Researcher: The target is a DNA-binding MarR family transcriptional regulator from Actinomycetes: MNPAGDSATRGEESPPPYAAGAQLGWALAVVKRVFYDQVADSVRDLPGGPRGYLMLAALSLGRRPSQLALANQLGLDRTVVTYLLDELEAAGLVERRPDPSDRRARQVLITDAGSVALTEYSNRVGEDERRLLAPLTAAEAAAFSSMITRVARAAQNGPDAGGICPATDC

The starting nanobody, numbered sequentially, is: QVQLVESGGGLVQAGGSLRLSCAASRSITIFNVIGWYRQAPGKQRELVADILSNGVTDYADSVKGRFTIARDNAKNTAYLQMNSLKPEDTAVYYCNAQIGFLGEFELWGQGTQVTVSS

Co-folded model of the target and the binder:
Amino acid sequence: MNPAGDSATRGEESPPPYAAGAQLGWALAVVKRVFYDQVADSVRDLPGGPRGYLMLAALSLGRRPSQLALANQLGLDRTVVTYLLDELEAAGLVERRPDPSDRRARQVLITDAGSVALTEYSNRVGEDERRLLAPLTAAEAAAFSSMITRVARAAQNGPDAGGICPATDC
Amino acid sequence: QVQLVESGGGLVQAGGSLRLSCAASRSITIFNVIGWYRQAPGKQRELVADILSNGVTDYADSVKGRFTIARDNAKNTAYLQMNSLKPEDTAVYYCNAQIGFLGEFELWGQGTQVTVSS
Repeated sequence: MNPAGDSATRGEESPPPYAAGAQLGWALAVVKRVFYDQVADSVRDLPGGPRGYLMLAALSLGRRPSQLALANQLGLDRTVVTYLLDELEAAGLVERRPDPSDRRARQVLITDAGSVALTEYSNRVGEDERRLLAPLTAAEAAAFSSMITRVARAAQNGPDAGGICPATDC
Repeated sequence: QVQLVESGGGLVQAGGSLRLSCAASRSITIFNVIGWYRQAPGKQRELVADILSNGVTDYADSVKGRFTIARDNAKNTAYLQMNSLKPEDTAVYYCNAQIGFLGEFELWGQGTQVTVSS
């Protein structure tokens, strides 16, 4: 726990060498939870909240998936997806139309209003990120963003020597 | 139908310059990260440069000081300015973008060839 009022004297340019411990896990968990809570609040007026946001983001790719394909892509139950699509369609953010190649399926599309909403909510998420990093100076926030992104990309690419060309990209 | 379309590749002499473009069919403000990767024959694909939505950039050591990544939200386009090109920069260059507040979705372009002759 950091006592109030003494953090102003910690502006030294030479941080201590990294010493492995449990403190990284705690910090990551706290930051992730706070960020997600802020995002959830920022998108609460969107039908489905964060799930609605993810659905609009997926649909912005322009693939016109079936409802089943969308449920699989998002890892959601079909009933949840149907309910979310009903709400989003009622709000004018998505539409469903018959799939000409499969009579039992309907294509899901984002509307122009949905695309505008996605951009507006994405801007709010950007503001949430700025607020999360507000304890840092601008230079520190830029360095943090660069370093955490580098760590994240390395973690995604692990020691998997076979990851040169994913099948869908070739 | 969001797609990333690369352009600006070609053949150039060592020491020359090229500017690659990555155009998107929708607003790039929804992209959390836009990056350029390259792959030379027989080698693994490697990150060349990326730019975050907040404007922060990062570069591979081999291109620092020579390459500059930028994004132009008004034109829905990201650019890679490549100066002082060397034969070892020869590769297919791919644009990559991540979308969603947790980076849940990824797009790749089809790639553009850059060839640097001695």

Modeller: All structures and outcomes here are computed predictions, untested by experiment.

Researcher: The first step is V56I with Q98S. The binder's V56 rests on the target's A142 and S146, while Q98 grazes R153 and Q156. What happens?

Modeller: The pair is predicted to be harmful, so the starting design remains the template. I56 packs only on A142, and S98 has no steady partner. The larger isoleucine may fit poorly against this helix.

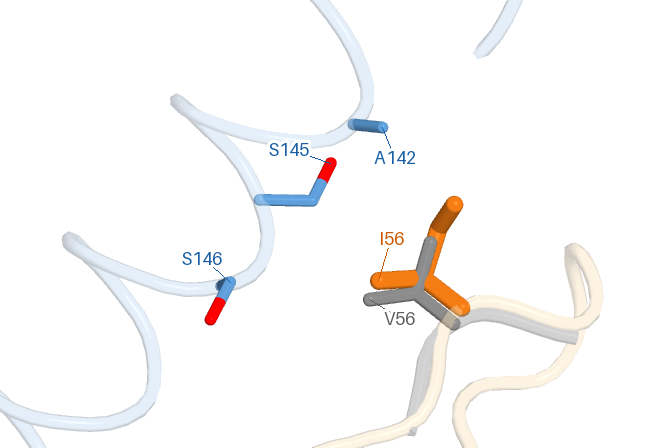
V56I beside A142, S145 and S146, with the old side chain gray, the new one orange and target residues blue. Throughout, dashed lines are the polar contacts of just the one model drawn; only those that persist from model to model count as bonds in the text.

Researcher: What about L52Y and I99F? L52 packs on the target's S145 and T149, and I99 brushes A57, S60 and L61.

Modeller: The modelled interaction gets much weaker, and the template stays. No reliable pose emerges, so crowding by the rings is only a guess.

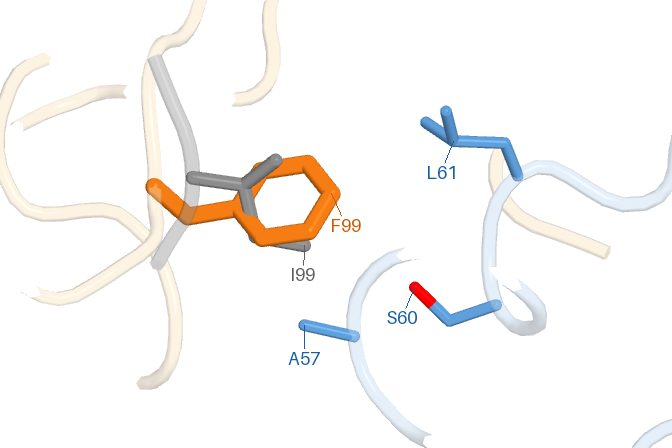
I99F near the target's A57, S60 and L61.

Researcher: And I99Y with G100L? Both CDR3 residues lightly touch the target's A57, and G100 also grazes Y53.

Modeller: This is a far poorer predicted binder and is dropped. Its placement is uncertain; perhaps the loop cannot accommodate the added bulk.

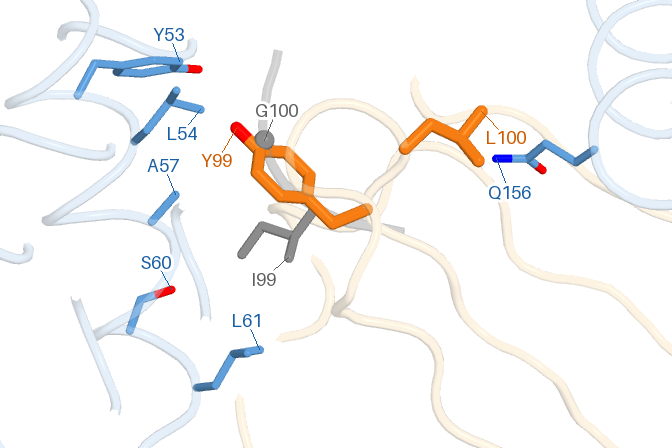
I99Y and G100L near the target's Y53, A57 and L61.

Researcher: Next come I99L, at that same spot, and V33K in CDR1, where valine just reaches the target's R153.

Modeller: They are expected to hurt and are not kept. Again the pose is unresolved. Lysine might repel R153, or leucine's different branching might fit badly.

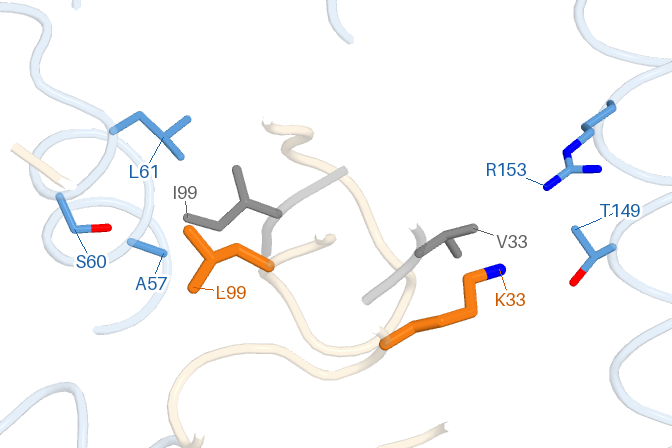
I99L and V33K with the target's A57, L61 and R153.

Researcher: How do V56G and D58N fare in CDR2? V56 sits on the target's A142 and S146, and D58 forms a salt bridge with R150.

Modeller: The modelled interaction gets much stronger, making this the template. The pose shifts, and N58 hydrogen-bonds to R150 and to both side chain and backbone of S146. The binder's N54, T57 and V2 gain hydrogen bonds to A141, S146 and S60, respectively. Glycine may let the loop settle against the helix while the amide anchors it, though their contributions cannot be separated.

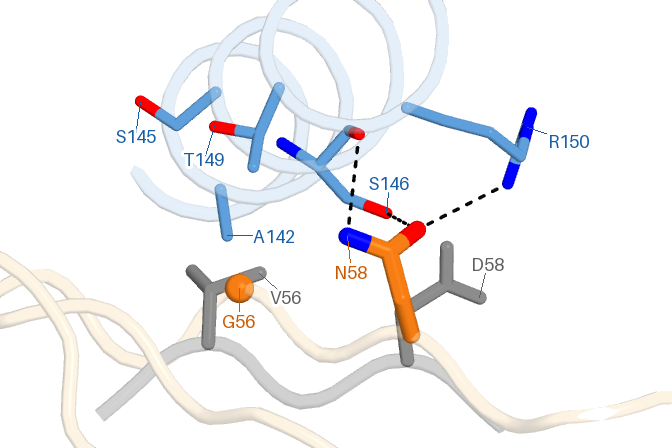
D58N and V56G beside the target's A142, S146 and R150.

Researcher: Then L52I and N58K? L52 lies on the target's S145, and N58 holds S146 and R150.

Modeller: These are predicted to be strongly deleterious, so the template stands. There is no dependable pose, but lysine would plausibly lose the amide's bonds and repel R150.

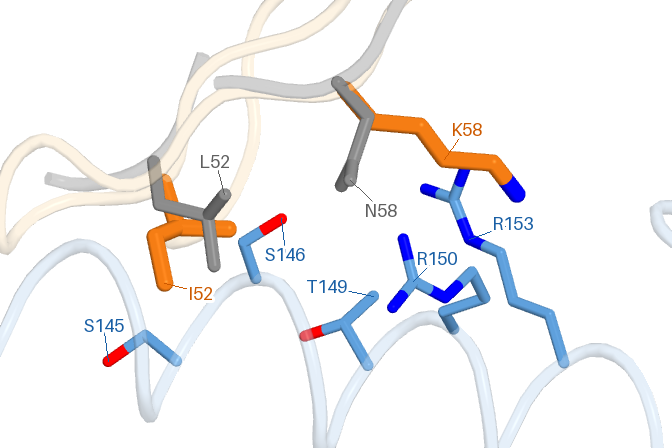
N58K and L52I near the target's S145, S146 and R150.

Researcher: What of V33I and L102R? V33 grazes the target's R153, and L102 packs on Y36.

Modeller: This is a better predicted binder and becomes the template. R102 still packs on Y36, I33 lightly touches T149 and R153, and the binder's L52 regains T149. Arginine's long side chain can lie along an aromatic ring, but these small contact changes do not clearly explain the gain.

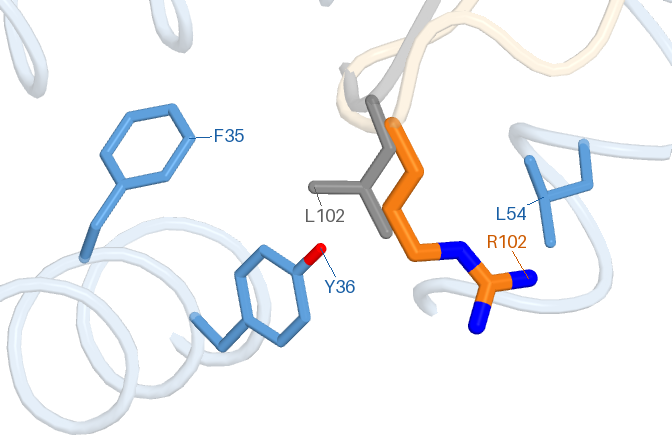
L102R beside the target's F35, Y36 and L54.

Researcher: The next step pairs N58D with L107P. N58 bonds to the target's S146 and R150, while L107 brushes L61.

Modeller: The modelled interaction weakens, and neither is retained. D58 restores the R150 salt bridge but loses S146, and P107 only skims R63. The bonds to S146 may matter more than charge pairing, although proline could also distort CDR3.

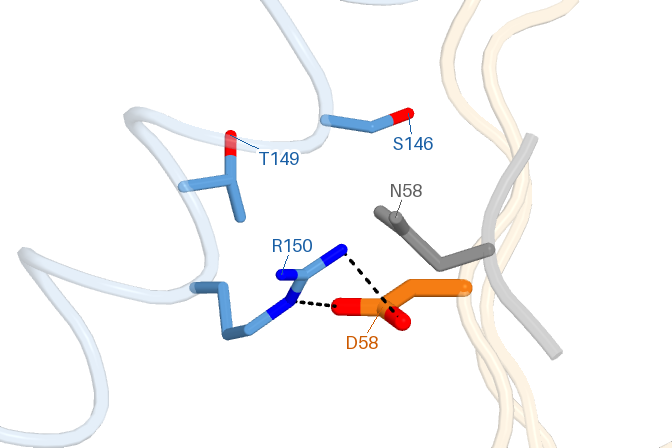
N58D with the target's S146, T149 and R150.

Researcher: And G103L with E104R? G103 has no steady partner, and E104 packs on the target's L54.

Modeller: They are predicted to be beneficial, giving a new template. L103 packs on L54 and L74, while R104 makes no lasting contact. The binder's I99 gains L118, and R102 gains L54 despite nearing the like-charged R51. Covering those leucines with a nonpolar side chain probably helps, though neither replacement appears alone.

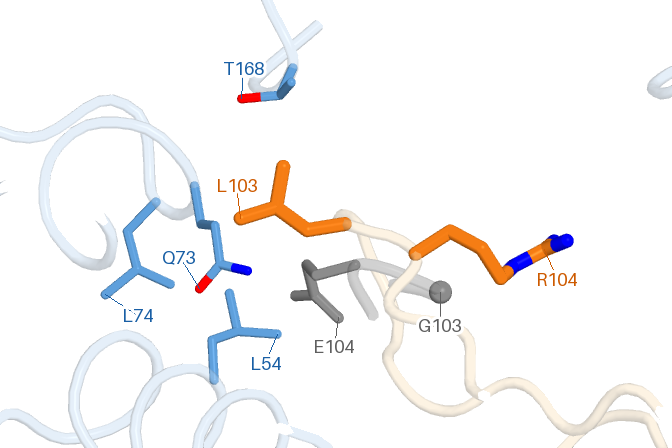
G103L and E104R near the target's L54, Q73 and L74, with the old binder laid onto the new pose.

Researcher: What follows from I30L and G56N? I30 packs on the target's T119 and S122, and G56 skims A142 and S146.

Modeller: They are expected to hurt badly, so the template is unchanged. L30 packs on L118 and T119 and bonds to S122 through its backbone, while N56 only grazes A141 and S145. The binder loses its V2–S60, R26–D112 and L52–S145 contacts with the target. A side chain at 56 may unsettle the overall fit.

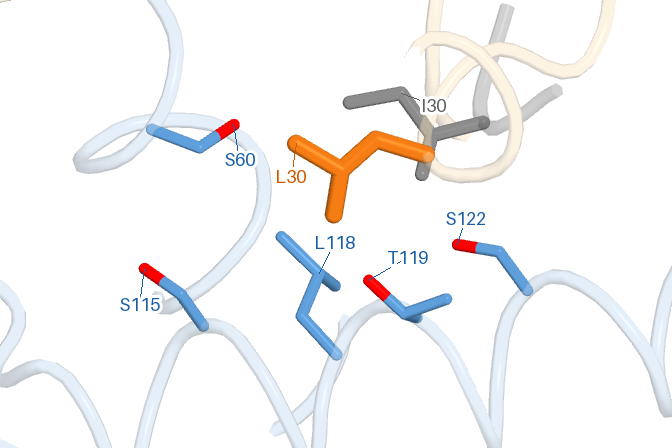
I30L beside the target's L118, T119 and S122.

Researcher: Now N58S and F105E? N58 bonds to the target's S146 and R150, and F105 covers L54, A57, A58 and L74.

Modeller: The result is a poorer predicted binder and is set aside. S58 barely reaches its partners. E105 gains a salt bridge to R63 and a hydrogen bond to Q73, but loses L54, A57 and L74. The new polar contacts apparently cannot offset the losses at both sites.

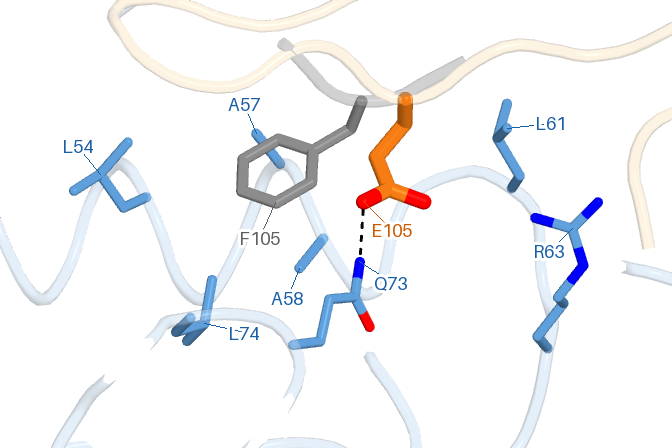
F105E among the target's L54, A58, R63, Q73 and L74.

Researcher: How about F31L and F101M? F31 packs on the target's L61, and F101 nestles among F35, Y36, V39, P50, Y53 and L54.

Modeller: These are predicted to be harmful, leaving the template in place. L31 only brushes L61, and M101 has no steady contact. Flexible methionine may anchor the loop poorly, though lost packing at 31 could also contribute.

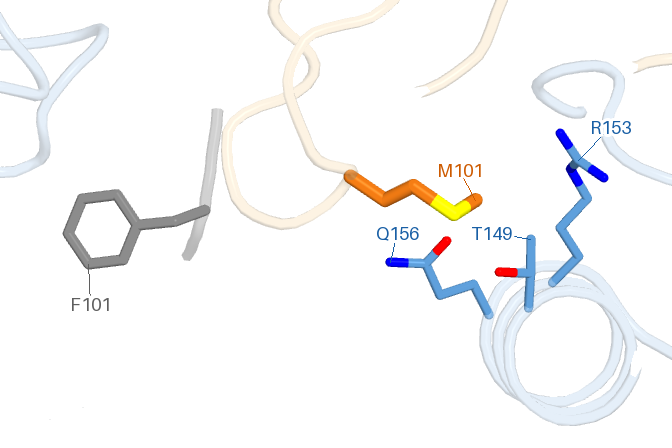
F101M with the target's T149, R153 and Q156, with the old binder laid onto the new pose.

Researcher: And T29S with I33T? T29 lightly touches the target's T119 and N123, and I33 does likewise with T149 and R153.

Modeller: They are predicted to be neutral, and the template stays. S29 keeps its light contacts, while T33 has no steady ones. Both positions seem peripheral enough to accept small polar residues.

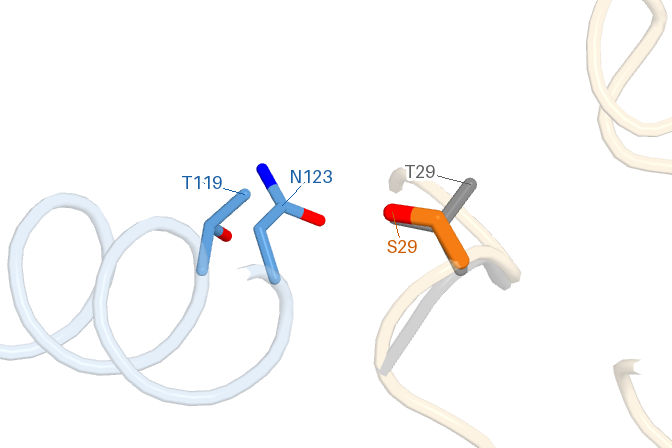
T29S beside the target's T119 and N123.

Researcher: What about F101D and R102K? F101 occupies the nonpolar pocket around the target's Y36, and R102 lies on Y36 and L54.

Modeller: The modelled interaction becomes far weaker, and both are discarded. D101 barely reaches Y36, K102 drifts toward the target's C-terminal tail, and the binder's L103 loses L54. Burying a carboxylate in that pocket is probably costly.

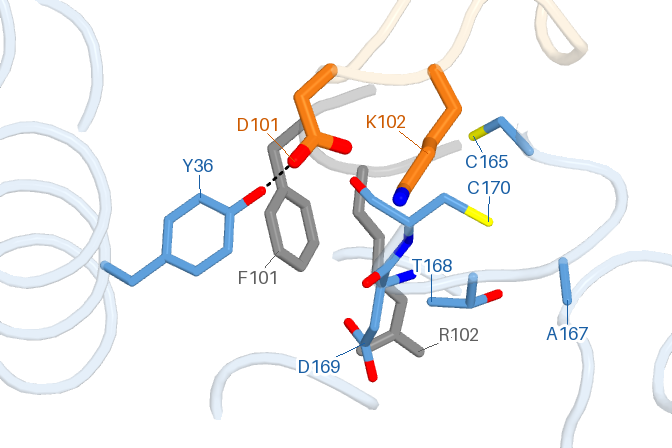
R102K and F101D with the target's Y36, A167, D169 and C170, with the old binder laid onto the new pose.

Researcher: Then G55A and F101V? G55 grazes the target's A142, and F101 sits in that same pocket.

Modeller: The pair is predicted to be harmless, without displacing the template. A55 still grazes A142, and V101 packs only on F35 and Y36. A compact nonpolar side chain may suffice there, unless A55 masks a loss.

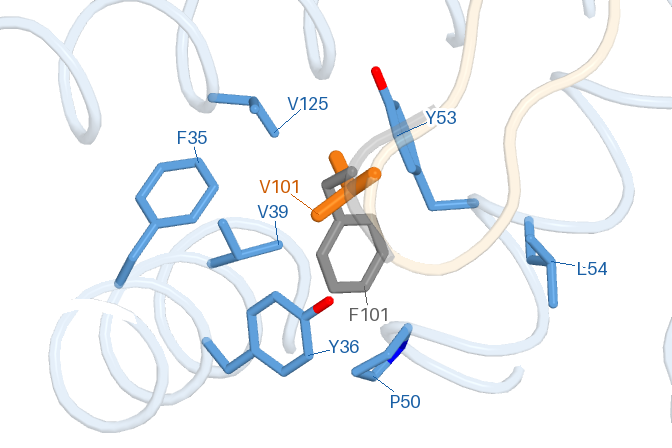
F101V among the target's F35, Y36, V39, Y53 and L54.

Researcher: And F105T with L107Y? F105 covers the target's L54, A57, A58 and L74, and L107 packs on L61.

Modeller: They are predicted to be very harmful and are not adopted. No trustworthy pose results. Threonine may cover too little of the nonpolar patch, or tyrosine may crowd L61.

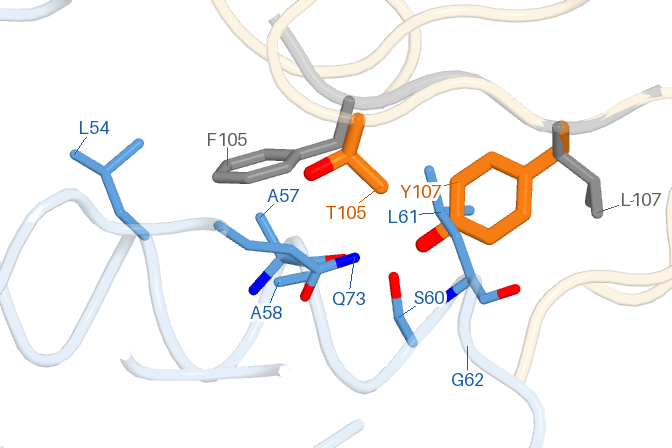
F105T and L107Y near the target's L54, A58 and L61, with the variant laid onto the earlier design's pose.

Researcher: Which design comes out best overall?

Modeller: The template carrying V33I, V56G, D58N, L102R, G103L and E104R is a far better predicted binder than the start, with a confidently modelled interface: QVQLVESGGGLVQAGGSLRLSCAASRSITIFNIIGWYRQAPGKQRELVADILSNGGTNYADSVKGRFTIARDNAKNTAYLQMNSLKPEDTAVYYCNAQIGFRLRFELWGQGTQVTVSS

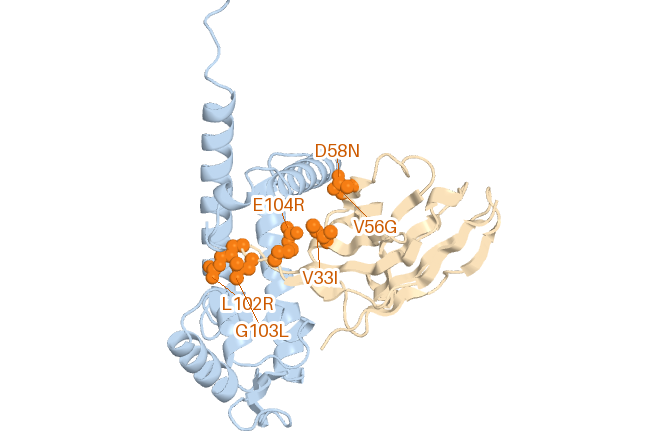
The whole final complex, with the target pale blue, the binder pale orange and side chains that differ from the start as orange spheres.

Researcher: What does this target want from a binder?

Modeller: The predictions favor nonpolar CDR3 side chains: I99 on the target's A57, L61 and L118, phenylalanine or possibly valine at 101 against F35 and Y36, and L103 and F105 over L54 and L74. The binder's R102 fits alongside Y36, and F31 and L107 cover L61.

In CDR2 they favor glycine at 56 and asparagine at 58, which bonds to the target's S146 and R150. The binder's L52 and N54 meet S145, while salt bridges join its D50 and R26 to the target's R153 and D112.

They disfavor aromatic rings at 99, larger side chains at 56, replacing N58, and acidic residues at 101 or 105. Because the replacements came in pairs, each single-position preference remains an inference.